# An antibody Fv against a DUF3253 domain

An arginine on one of the target's helices is the hub of this site, met by side chains from both chains of the starting antibody Fv. The target is a DUF3253 domain-containing protein from Actinomycetes. Every structure and binding outcome described here is computed, not measured.

Target: MPSGAAPEARWCSGACRRAKLTSLDRELESRLRERLATLSASVTLCPSEIARQVGSDGDGHGDWRELMEPTRRAARRLVAEGVAEITQRGAVVDPSTARGPIRIRPAR

Starting Fv: VH: DVQLVESGGGLVQPGGSRKLSCAASGFTFSTHDMHWVRQAPEKGLEWVAYIYFNGKKQYYADTVKGRFTISRDNPKNTLFLQMTSLRSEDTAMYYCARDYFGEDGWLTILDVWGAGTTVTVSS VL: DIQLTQSPASLAVSLGQRVTISCRASESLTRYGKEDLQWYQQKPGQPPKLLIYAGSNLQSGVPARFSGSGSGTDFSLNIHPVEEDDIAMYFCQQYRSGVVTFGGGTKLEIK

Predicted structure:
């Protein structure tokens, strides 16, 4: 490896990233995956449906609104797996650049 | 038309109890978190409590914890506030308010308010 | 809890003038790229009514002479031109961690 690379960069393999997931992160991902498996390919859901469900059933995670960003992160992980798509106004979007409200649907 | 109508206010002595109701119509009540907000005479707005759309969790202002209980009856489209151990500083107009549900639903946006009901606590 | 400080507490202006009402938060209100700050109008004898949500978004049915601006800890509600119908109290509001907070309010009167 050339010695000119800056050491400030941190990188983490896929397995490393999953090892850093909290139990809440795993629960949100599991609930989202389960819900998507029951939807037809054209049906979308709002992340709030998952966040509100998990927030209602669990303790110690604060109000369900605090689960919105973790749920959006879970959706992005499922997109990377090829299980889900994220849409805005009916069009599939790039999860890394999407701004504002999103919808989630099963991949193809 | 979306409408919220409060009732159950009135005069009560210190230490007394009162239960307020808020009747909702014109929208799917069971999909919205709901709030109580009060306003003392000639004063500003003070948030009191809110309850999840399904009734499973509630949050309270420190000033009312242990004395007030928020609840809802979704089949009857009704929100409640049970008040106990009332004090003179609880004298206020009590409003129920709907928390917005939709694309920006993670923000707390009180988009519909009732006309309020007055509770007066005096000896 | 986050404190919201409004200024001025009251003001009187002539019709047609510009009004700016300030709301300052004790902590940043930016959440996930959005400003969690709402503005309400309360006309005499009426309940509050939503004017502006998420810092700068005008609620449906609210006249364009109302606008909101700001980010982080400093927010403003602007009214221009001021009309007689704008006589009211104005409140800002935020939410954090199960607690809703309102500003102390600003009373607008017409000279």
């Amino acid at each position: 490896m050339p010695s000119g690379a800056a050491p400030e960069a941190r990188w983490c393999s896929g397995a490393c990233r999953r090892a850093k997931l909290t139990s809440l992160d795993r629960e949100l991902e599991s609930r989202l995956r389960e819900r998507l498996a029951t939807l037809s390919a054209s049906v979308t859901l709002c992340p709030s449906e998952i966040a509100r469900q998990v927030g209602s059933d669990g303790d110690g995670h604060g109000d369900w609104r605090e689960l919105m960003e973790p749920t959006r992160r879970a959706a992005r992980r499922l997109v990377a797996e090829g299980v889900a798509e994220i849409t805005q106004r009916g069009a599939v979007v790039d999860p890394s650049t999407a701004r504002g409200p999103i919808r989630i649907r099963p991949a193809r | 038309d979306v409408q919220l109508v409060e009732s159950g206010g009135g005069l009560v002595q210190p230490g007394g109890s009162r239960k307020l109701s808020c009747a909702a119509s014109g929208f799917t009540f069971s999909t919205h978190d709901m709030h109580w907000v009060r306003q003392a005479p000639e004063k500003g707005l003070e948030w009191v409590a809110y309850i999840y759309f399904n009734g499973k969790k509630q949050y309270y202002a420190d000033t009312v914890k242990g004395r007030f209980t928020i609840s809802r009856d979704n089949p009857k489209n009704t929100l409640f506030l049970q008040m106990t151990s009332l004090r003179s500083e609880d004298t206020a107009m009590y409003y129920c308010a709907r928390d917005y549900f939709g694309e920006d639903g993670w923000l707390t946006i009180l988009d519909v308010w009732g006309a309020g009901t007055t509770v007066t606590v005096s000896s | 809890d986050i404190q919201l400080t409004q200024s001025p507490a009251s003001l009187a202006v002539s019709l047609g003038q510009r009004v700016t009402i300030s709301c300052r938060a004790s902590e940043s209100l930016t959440r996930y790229g959005k400003e969690d700050l709402q503005w309400y109008q309360q006309k005499p004898g009426q309940p509050p009514k939503l004017l502006i949500y998420a810092g700068s978004n005008l609620q449906s049915g609210v006249p364009a002479r109302f606008s909101g601006s700001g980010s982080g800890t400093d927010f403003s509600l602007n009214i221009h031109p001021v009309e007689e119908d704008d006589i009211a109290m104005y409140f800002c509001q935020q939410y954090r961690s199960g607690v809703v907070t309102f500003g102390g309010g600003t009373k607008l009167e017409i000279k």

H: and L: mark the antibody's heavy and light chains, each numbered sequentially. Residues without a prefix belong to the target, whose central arginine is R65. Each mutant is made from, and compared with, the best design so far, called the parent.

## The heavy chain around D63, W64 and R65

In CDR-H2, H:Y52 rests against S56 and W64 and hydrogen-bonds to D63 and the W64 backbone. H:Y59 lies against D63 and bonds to its backbone. Are H:Y52L and H:Y59S together bad news for binding?

Result: Yes, predicted binding suffers badly, and the parent stays. The mutant cannot be placed reliably on the target. A tyrosine offers both a broad ring and a hydrogen-bonding tip, and losing two probably strips support from the stretch around D63.

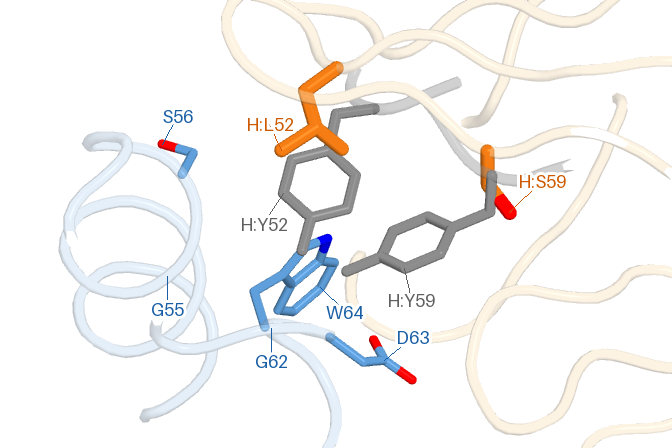
H:Y52L and H:Y59S near S56, D63 and W64, with old side chains in gray, new ones in orange and target residues in blue. Throughout, dashed lines are the polar contacts of just the one model drawn; only those that persist from model to model count as bonds in the text.

In CDR-H3, H:D99 forms a salt bridge with R65, and H:E103 leans on P101. Could you tell whether H:D99G with H:E103V is likely to hurt the interaction?

Result: Yes, it likely hurts a great deal, so neither mutation is kept. No dependable bound structure emerges. Glycine takes away a counter-charge for R65, a plausible cause, though the loop also loses its glutamate to a short, branched valine.

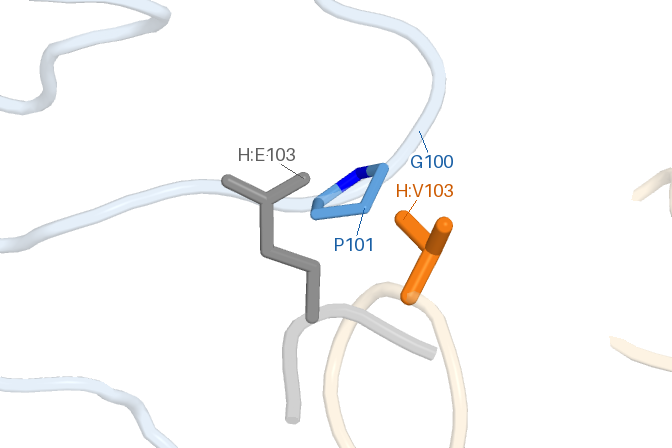
H:E103V near G100 and P101, with the mutant laid onto the parent's pose.

H:D33, in CDR-H1, makes another salt bridge with R65 and a hydrogen bond to W64. H:F101, in CDR-H3, lies against R52. Would you say that H:D33Y with H:F101R raises binding?

Result: It doesn't; it lowers predicted binding sharply, and the parent stands. The binding mode becomes uncertain. Removing an acid beside R65 and adding a positive charge near R52 both seem ill suited to this arginine-rich surface.

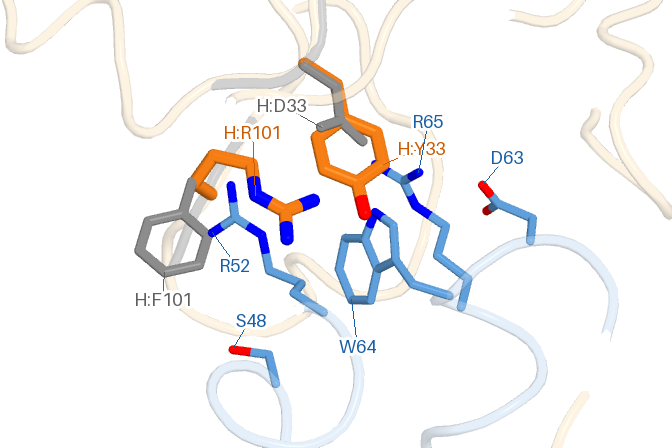
H:D33Y and H:F101R near R52, W64 and R65, with the mutant laid onto the parent's pose.

H:D33N turns the same partner of W64 and R65 into an amide, and H:E103Q does likewise to the glutamate touching P101. Would you classify binding as increased, decreased or unchanged?

Result: Decreased, by a wide margin in the prediction, and both are dropped. There is no trustworthy pose to inspect. Amides keep nearly the same shape and can still hydrogen-bond, so charge probably matters at one or both positions.

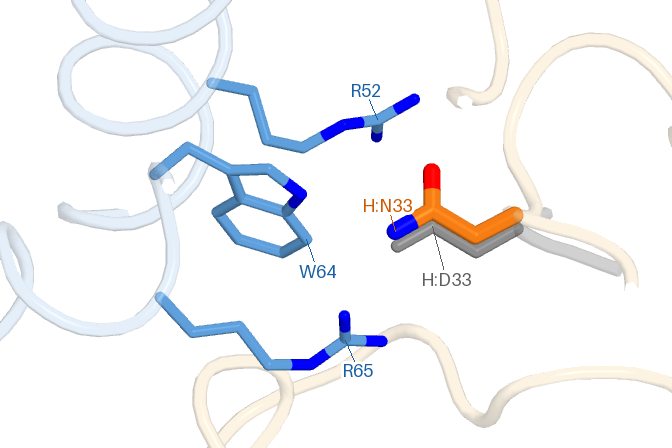
H:D33N near R52, W64 and R65.

Back in CDR-H2, H:K57 hydrogen-bonds to the backbones of G55 and G58 and touches S56, while H:Y59 covers D63. Do H:K57T and H:Y59H do anything to binding?

Result: Yes, they weaken predicted binding greatly, leaving the parent in place. The model finds no convincing placement. Threonine is probably too short to reach the backbone groups that lysine does, and histidine may fall short of the tyrosine's reach too.

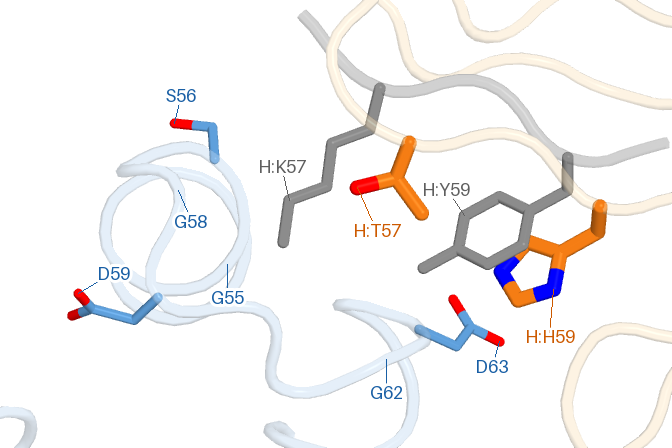
H:K57T and H:Y59H near G55, S56, G58 and D63.

H:Y50, in CDR-H2, hydrogen-bonds to D63. H:W106, in CDR-H3, sits against M68 and bonds to R65 through its own backbone. Is pairing H:Y50V with H:W106L bad news?

Result: Yes, computed binding falls steeply, and the starting design remains the parent. The complex is too uncertain to read. Valine has no hydroxyl for D63, and leucine offers M68 less surface than tryptophan, so either loss could be responsible.

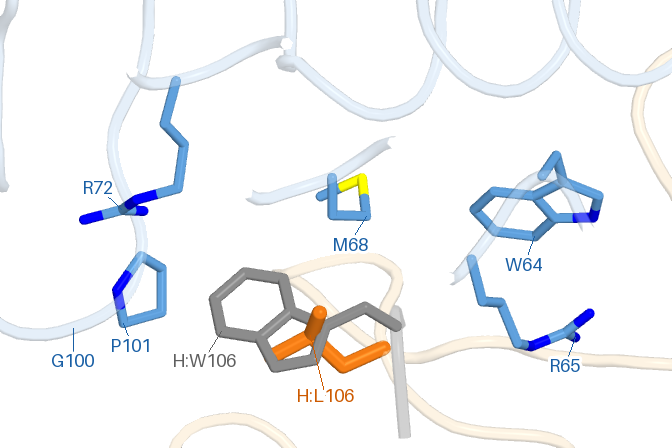
H:W106L near R65, M68 and R72.

## The flanks of R65 and the S56 helix

H:T108, in CDR-H3, hydrogen-bonds to R65. L:Y95, in CDR-L3, lies against D63 and R65 and hydrogen-bonds to D63. Are H:T108S and L:Y95F likely to hurt the interaction?

Result: No, they are predicted to help, and this mutant becomes the parent. L:F95 keeps the ring contacts without the hydrogen bond, and H:S108 only grazes R65. Meanwhile, R65 gains hydrogen bonds from H:Y50 and the H:L107 backbone. Trimming a methyl and a hydroxyl may let the arginine settle more comfortably.

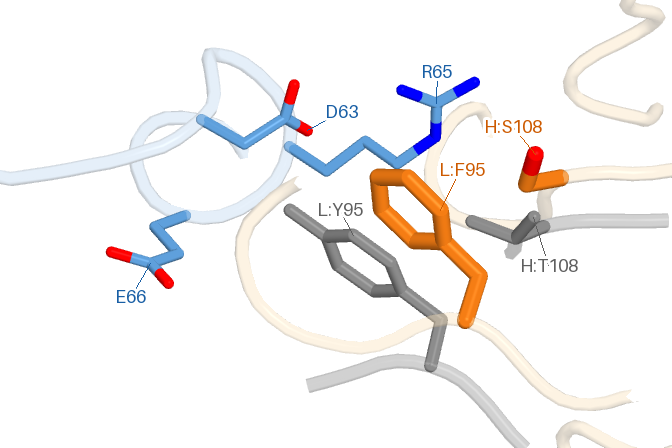
H:T108S and L:Y95F near D63, R65 and E66.

In CDR-H2, H:F53 rests on R52, and H:K56 touches S56 and forms a salt bridge with D57. Can you say whether H:F53E with H:K56H raises binding?

Result: It doesn't; predicted binding is far lower, and both mutations are discarded. No reliable pose remains. Glutamate could in principle pair with R52, but it gives up the flat face that suits an arginine's side. Histidine, shorter than lysine and mostly neutral, probably forfeits the salt bridge.

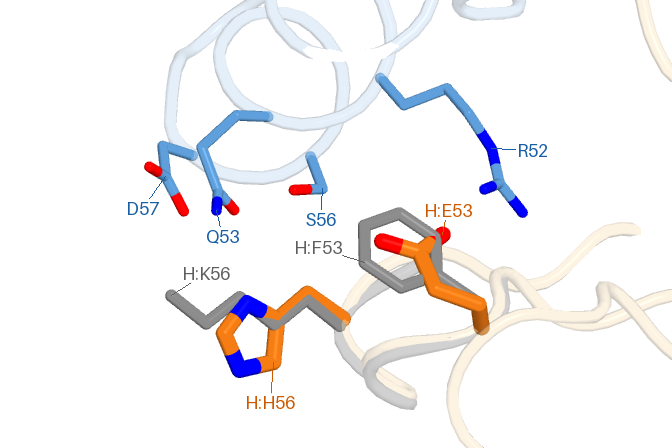
H:F53E and H:K56H near R52, S56 and D57, with the mutant laid onto the parent's pose.

## CDR-L3 beside D63 and E66

In the parent, L:S97 only brushes D63 and E66, and L:V99 has no lasting contact with the target. How would you classify the effect of L:S97N with L:V99R on binding?

Result: Increased, according to the prediction, and both mutations carry forward. L:N97 hydrogen-bonds to the D63 backbone, while L:R99 makes no consistent contact. The longer amide may bridge a gap that serine leaves, and the arginine might help from a distance near this acidic patch.

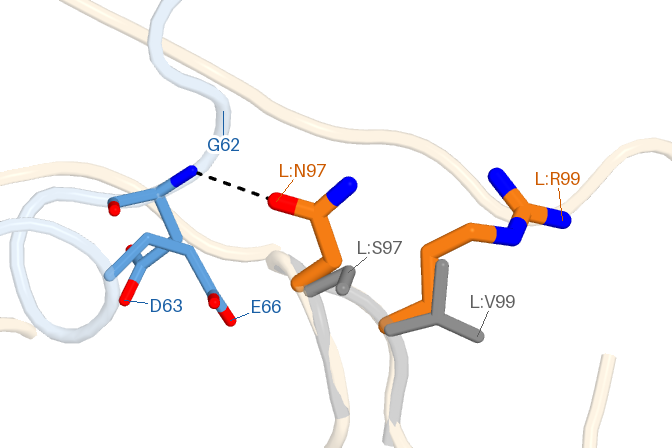
L:S97N and L:V99R near G62, D63 and E66.

L:F95 now lies against D63 and R65, and L:N97 holds the D63 backbone. Do L:F95W and L:N97D do anything to binding at all?

Result: Yes, they weaken it in the model, and the parent is retained. L:W95 extends its contacts to E66, but L:D97 loses the backbone bond and puts a negative charge close to that glutamate. H:F101 also loses touch with S48 and W64, and H:D104 with P101. Charge repulsion is a likely cost, and the bulkier ring may disturb the fit.

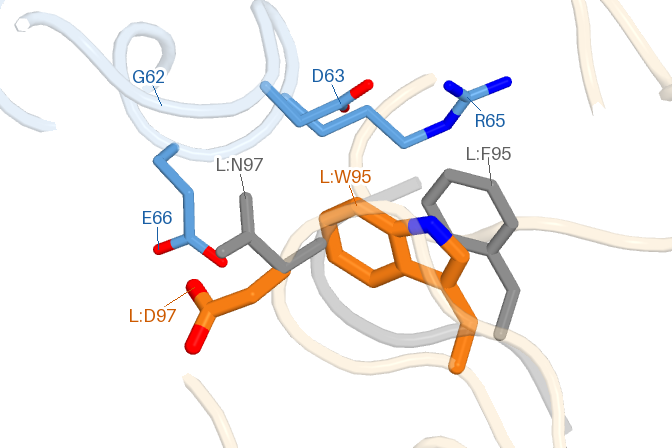
L:F95W and L:N97D near D63, R65 and E66.

## The rim and the CDR-H3 loop

H:L107 hydrogen-bonds to R65 through its backbone, and L:Y32, in CDR-L1, rests against E69. Are H:L107E and L:Y32L bad news for binding?

Result: No, the news is neutral: predicted binding is about the same, and the parent is unchanged. H:E107 keeps the backbone bond, which needs no particular side chain. L:L32 hardly reaches E69, suggesting that this contact contributes little.

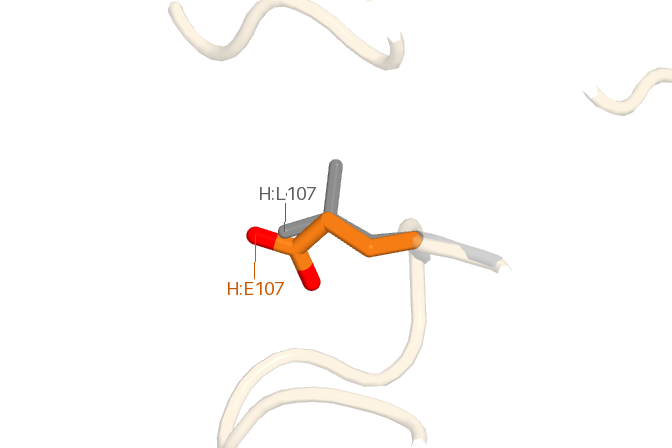
H:L107E, with no target residue near enough to be drawn.

H:T31, in CDR-H1, uses its backbone to bond to R52, just as H:L107 does with R65. Is H:T31Y with H:L107F likely to hurt the interaction?

Result: No, the modelled interaction stays about the same, and neither mutation is adopted. Both backbone bonds survive, and neither ring finds a new contact. The added bulk probably lies clear of the target.

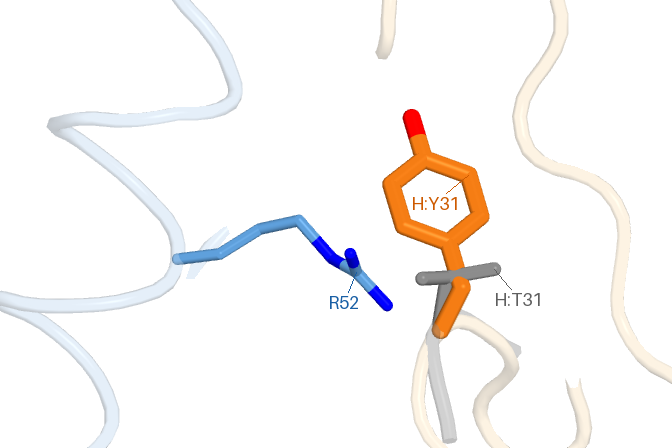
H:T31Y near R52.

In CDR-H3, H:G102 has no regular contact with the target, and H:G105 skims W64, R65 and M68. Would you say that H:G102D with H:G105N raises binding?

Result: It does in the prediction, and this mutant is the new parent. H:D102 stays out of contact and H:N105 only brushes P101, but their neighbors gain partners. H:F101 reaches M68, and H:E103 touches C46 and forms a salt bridge with R103. Lost in exchange are a salt bridge from H:D33 to R52 and hydrogen bonds from H:Y50 to R65 and H:Y52 to D63. Replacing flexible glycines may favor a loop shape that fits better.

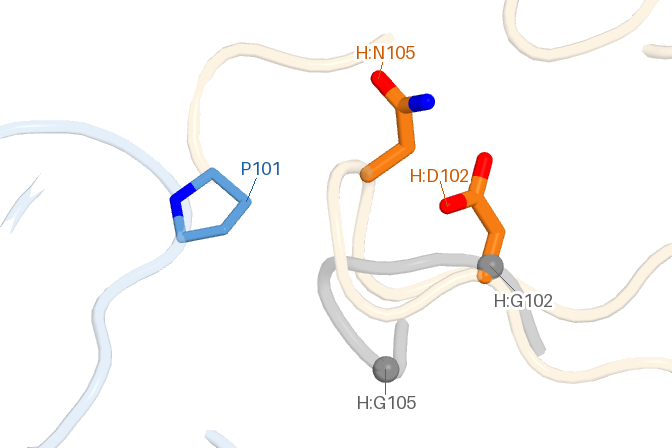
H:G102D and H:G105N near P101, with the parent laid onto the mutant's pose.

H:F101 now nestles against S48, W64 and M68, and L:F95 lies against R65. With H:F101L and L:F95S, is binding increased, decreased or unchanged?

Result: Decreased, and heavily so in the model, so the parent holds. H:L101 only grazes R52, L:S95 falls out of contact, and H:W106 loses P47, P101 and I102. The bonds just given up by H:D33, H:Y50 and H:Y52 return without making up the difference. One or both rings probably help seat CDR-H3.

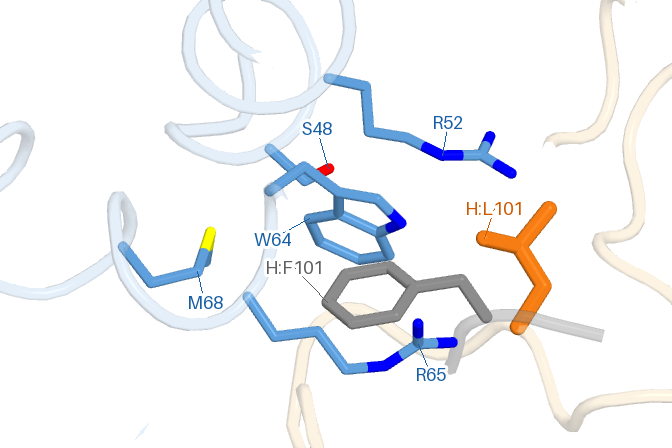
H:F101L near S48, R52, W64, R65 and M68.

## The complete interface

The best design carries H:G102D, H:G105N, H:T108S, L:Y95F, L:S97N and L:V99R. Its predicted binding is far better than the starting design's, and its interface is modelled with confidence. In this complex, H:S108 hydrogen-bonds to R65, and L:N97 bonds through its backbone to E66.

Final Fv: VH: DVQLVESGGGLVQPGGSRKLSCAASGFTFSTHDMHWVRQAPEKGLEWVAYIYFNGKKQYYADTVKGRFTISRDNPKNTLFLQMTSLRSEDTAMYYCARDYFDEDNWLSILDVWGAGTTVTVSS VL: DIQLTQSPASLAVSLGQRVTISCRASESLTRYGKEDLQWYQQKPGQPPKLLIYAGSNLQSGVPARFSGSGSGTDFSLNIHPVEEDDIAMYFCQQFRNGRVTFGGGTKLEIK

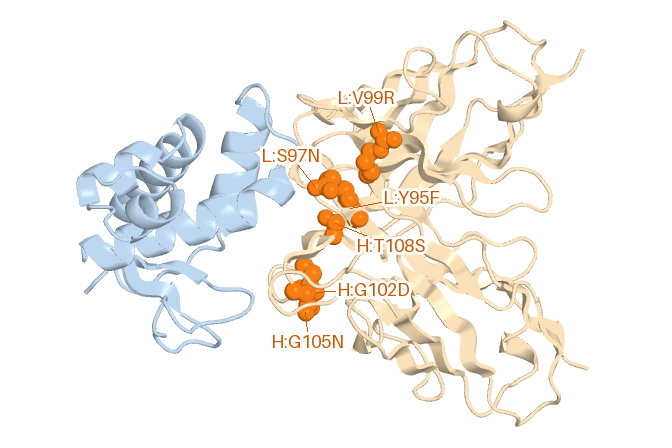
The final complex, with the target in pale blue, the binder in pale orange and side chains that differ from the start as orange spheres.

## What this target wants

Because the mutations come in pairs, the preference at any single position is an inference. Around R65, the predictions favor acids at H:33 and H:99, a small hydroxyl side chain at H:108 and phenylalanine at L:95. Along the stretch from R52 to W64, they favor tyrosines at H:50, H:52 and H:59, a ring at H:53 and long, basic side chains at H:56 and H:57. A neutral amide suits L:97, alongside arginine at L:99.

In CDR-H3, they favor phenylalanine at H:101 against W64 and M68, glutamate at H:103 for R103, and tryptophan at H:106 among P47, M68, R72, P101 and I102. Aspartate and asparagine at H:102 and H:105 appear to support that arrangement. H:31, H:107 and L:32 tolerate the substitutions tried.

The predictions argue against neutralizing the acids beside R65, swapping the central aromatic residues for smaller ones, shortening the CDR-H2 lysines, or placing a negative charge next to E66.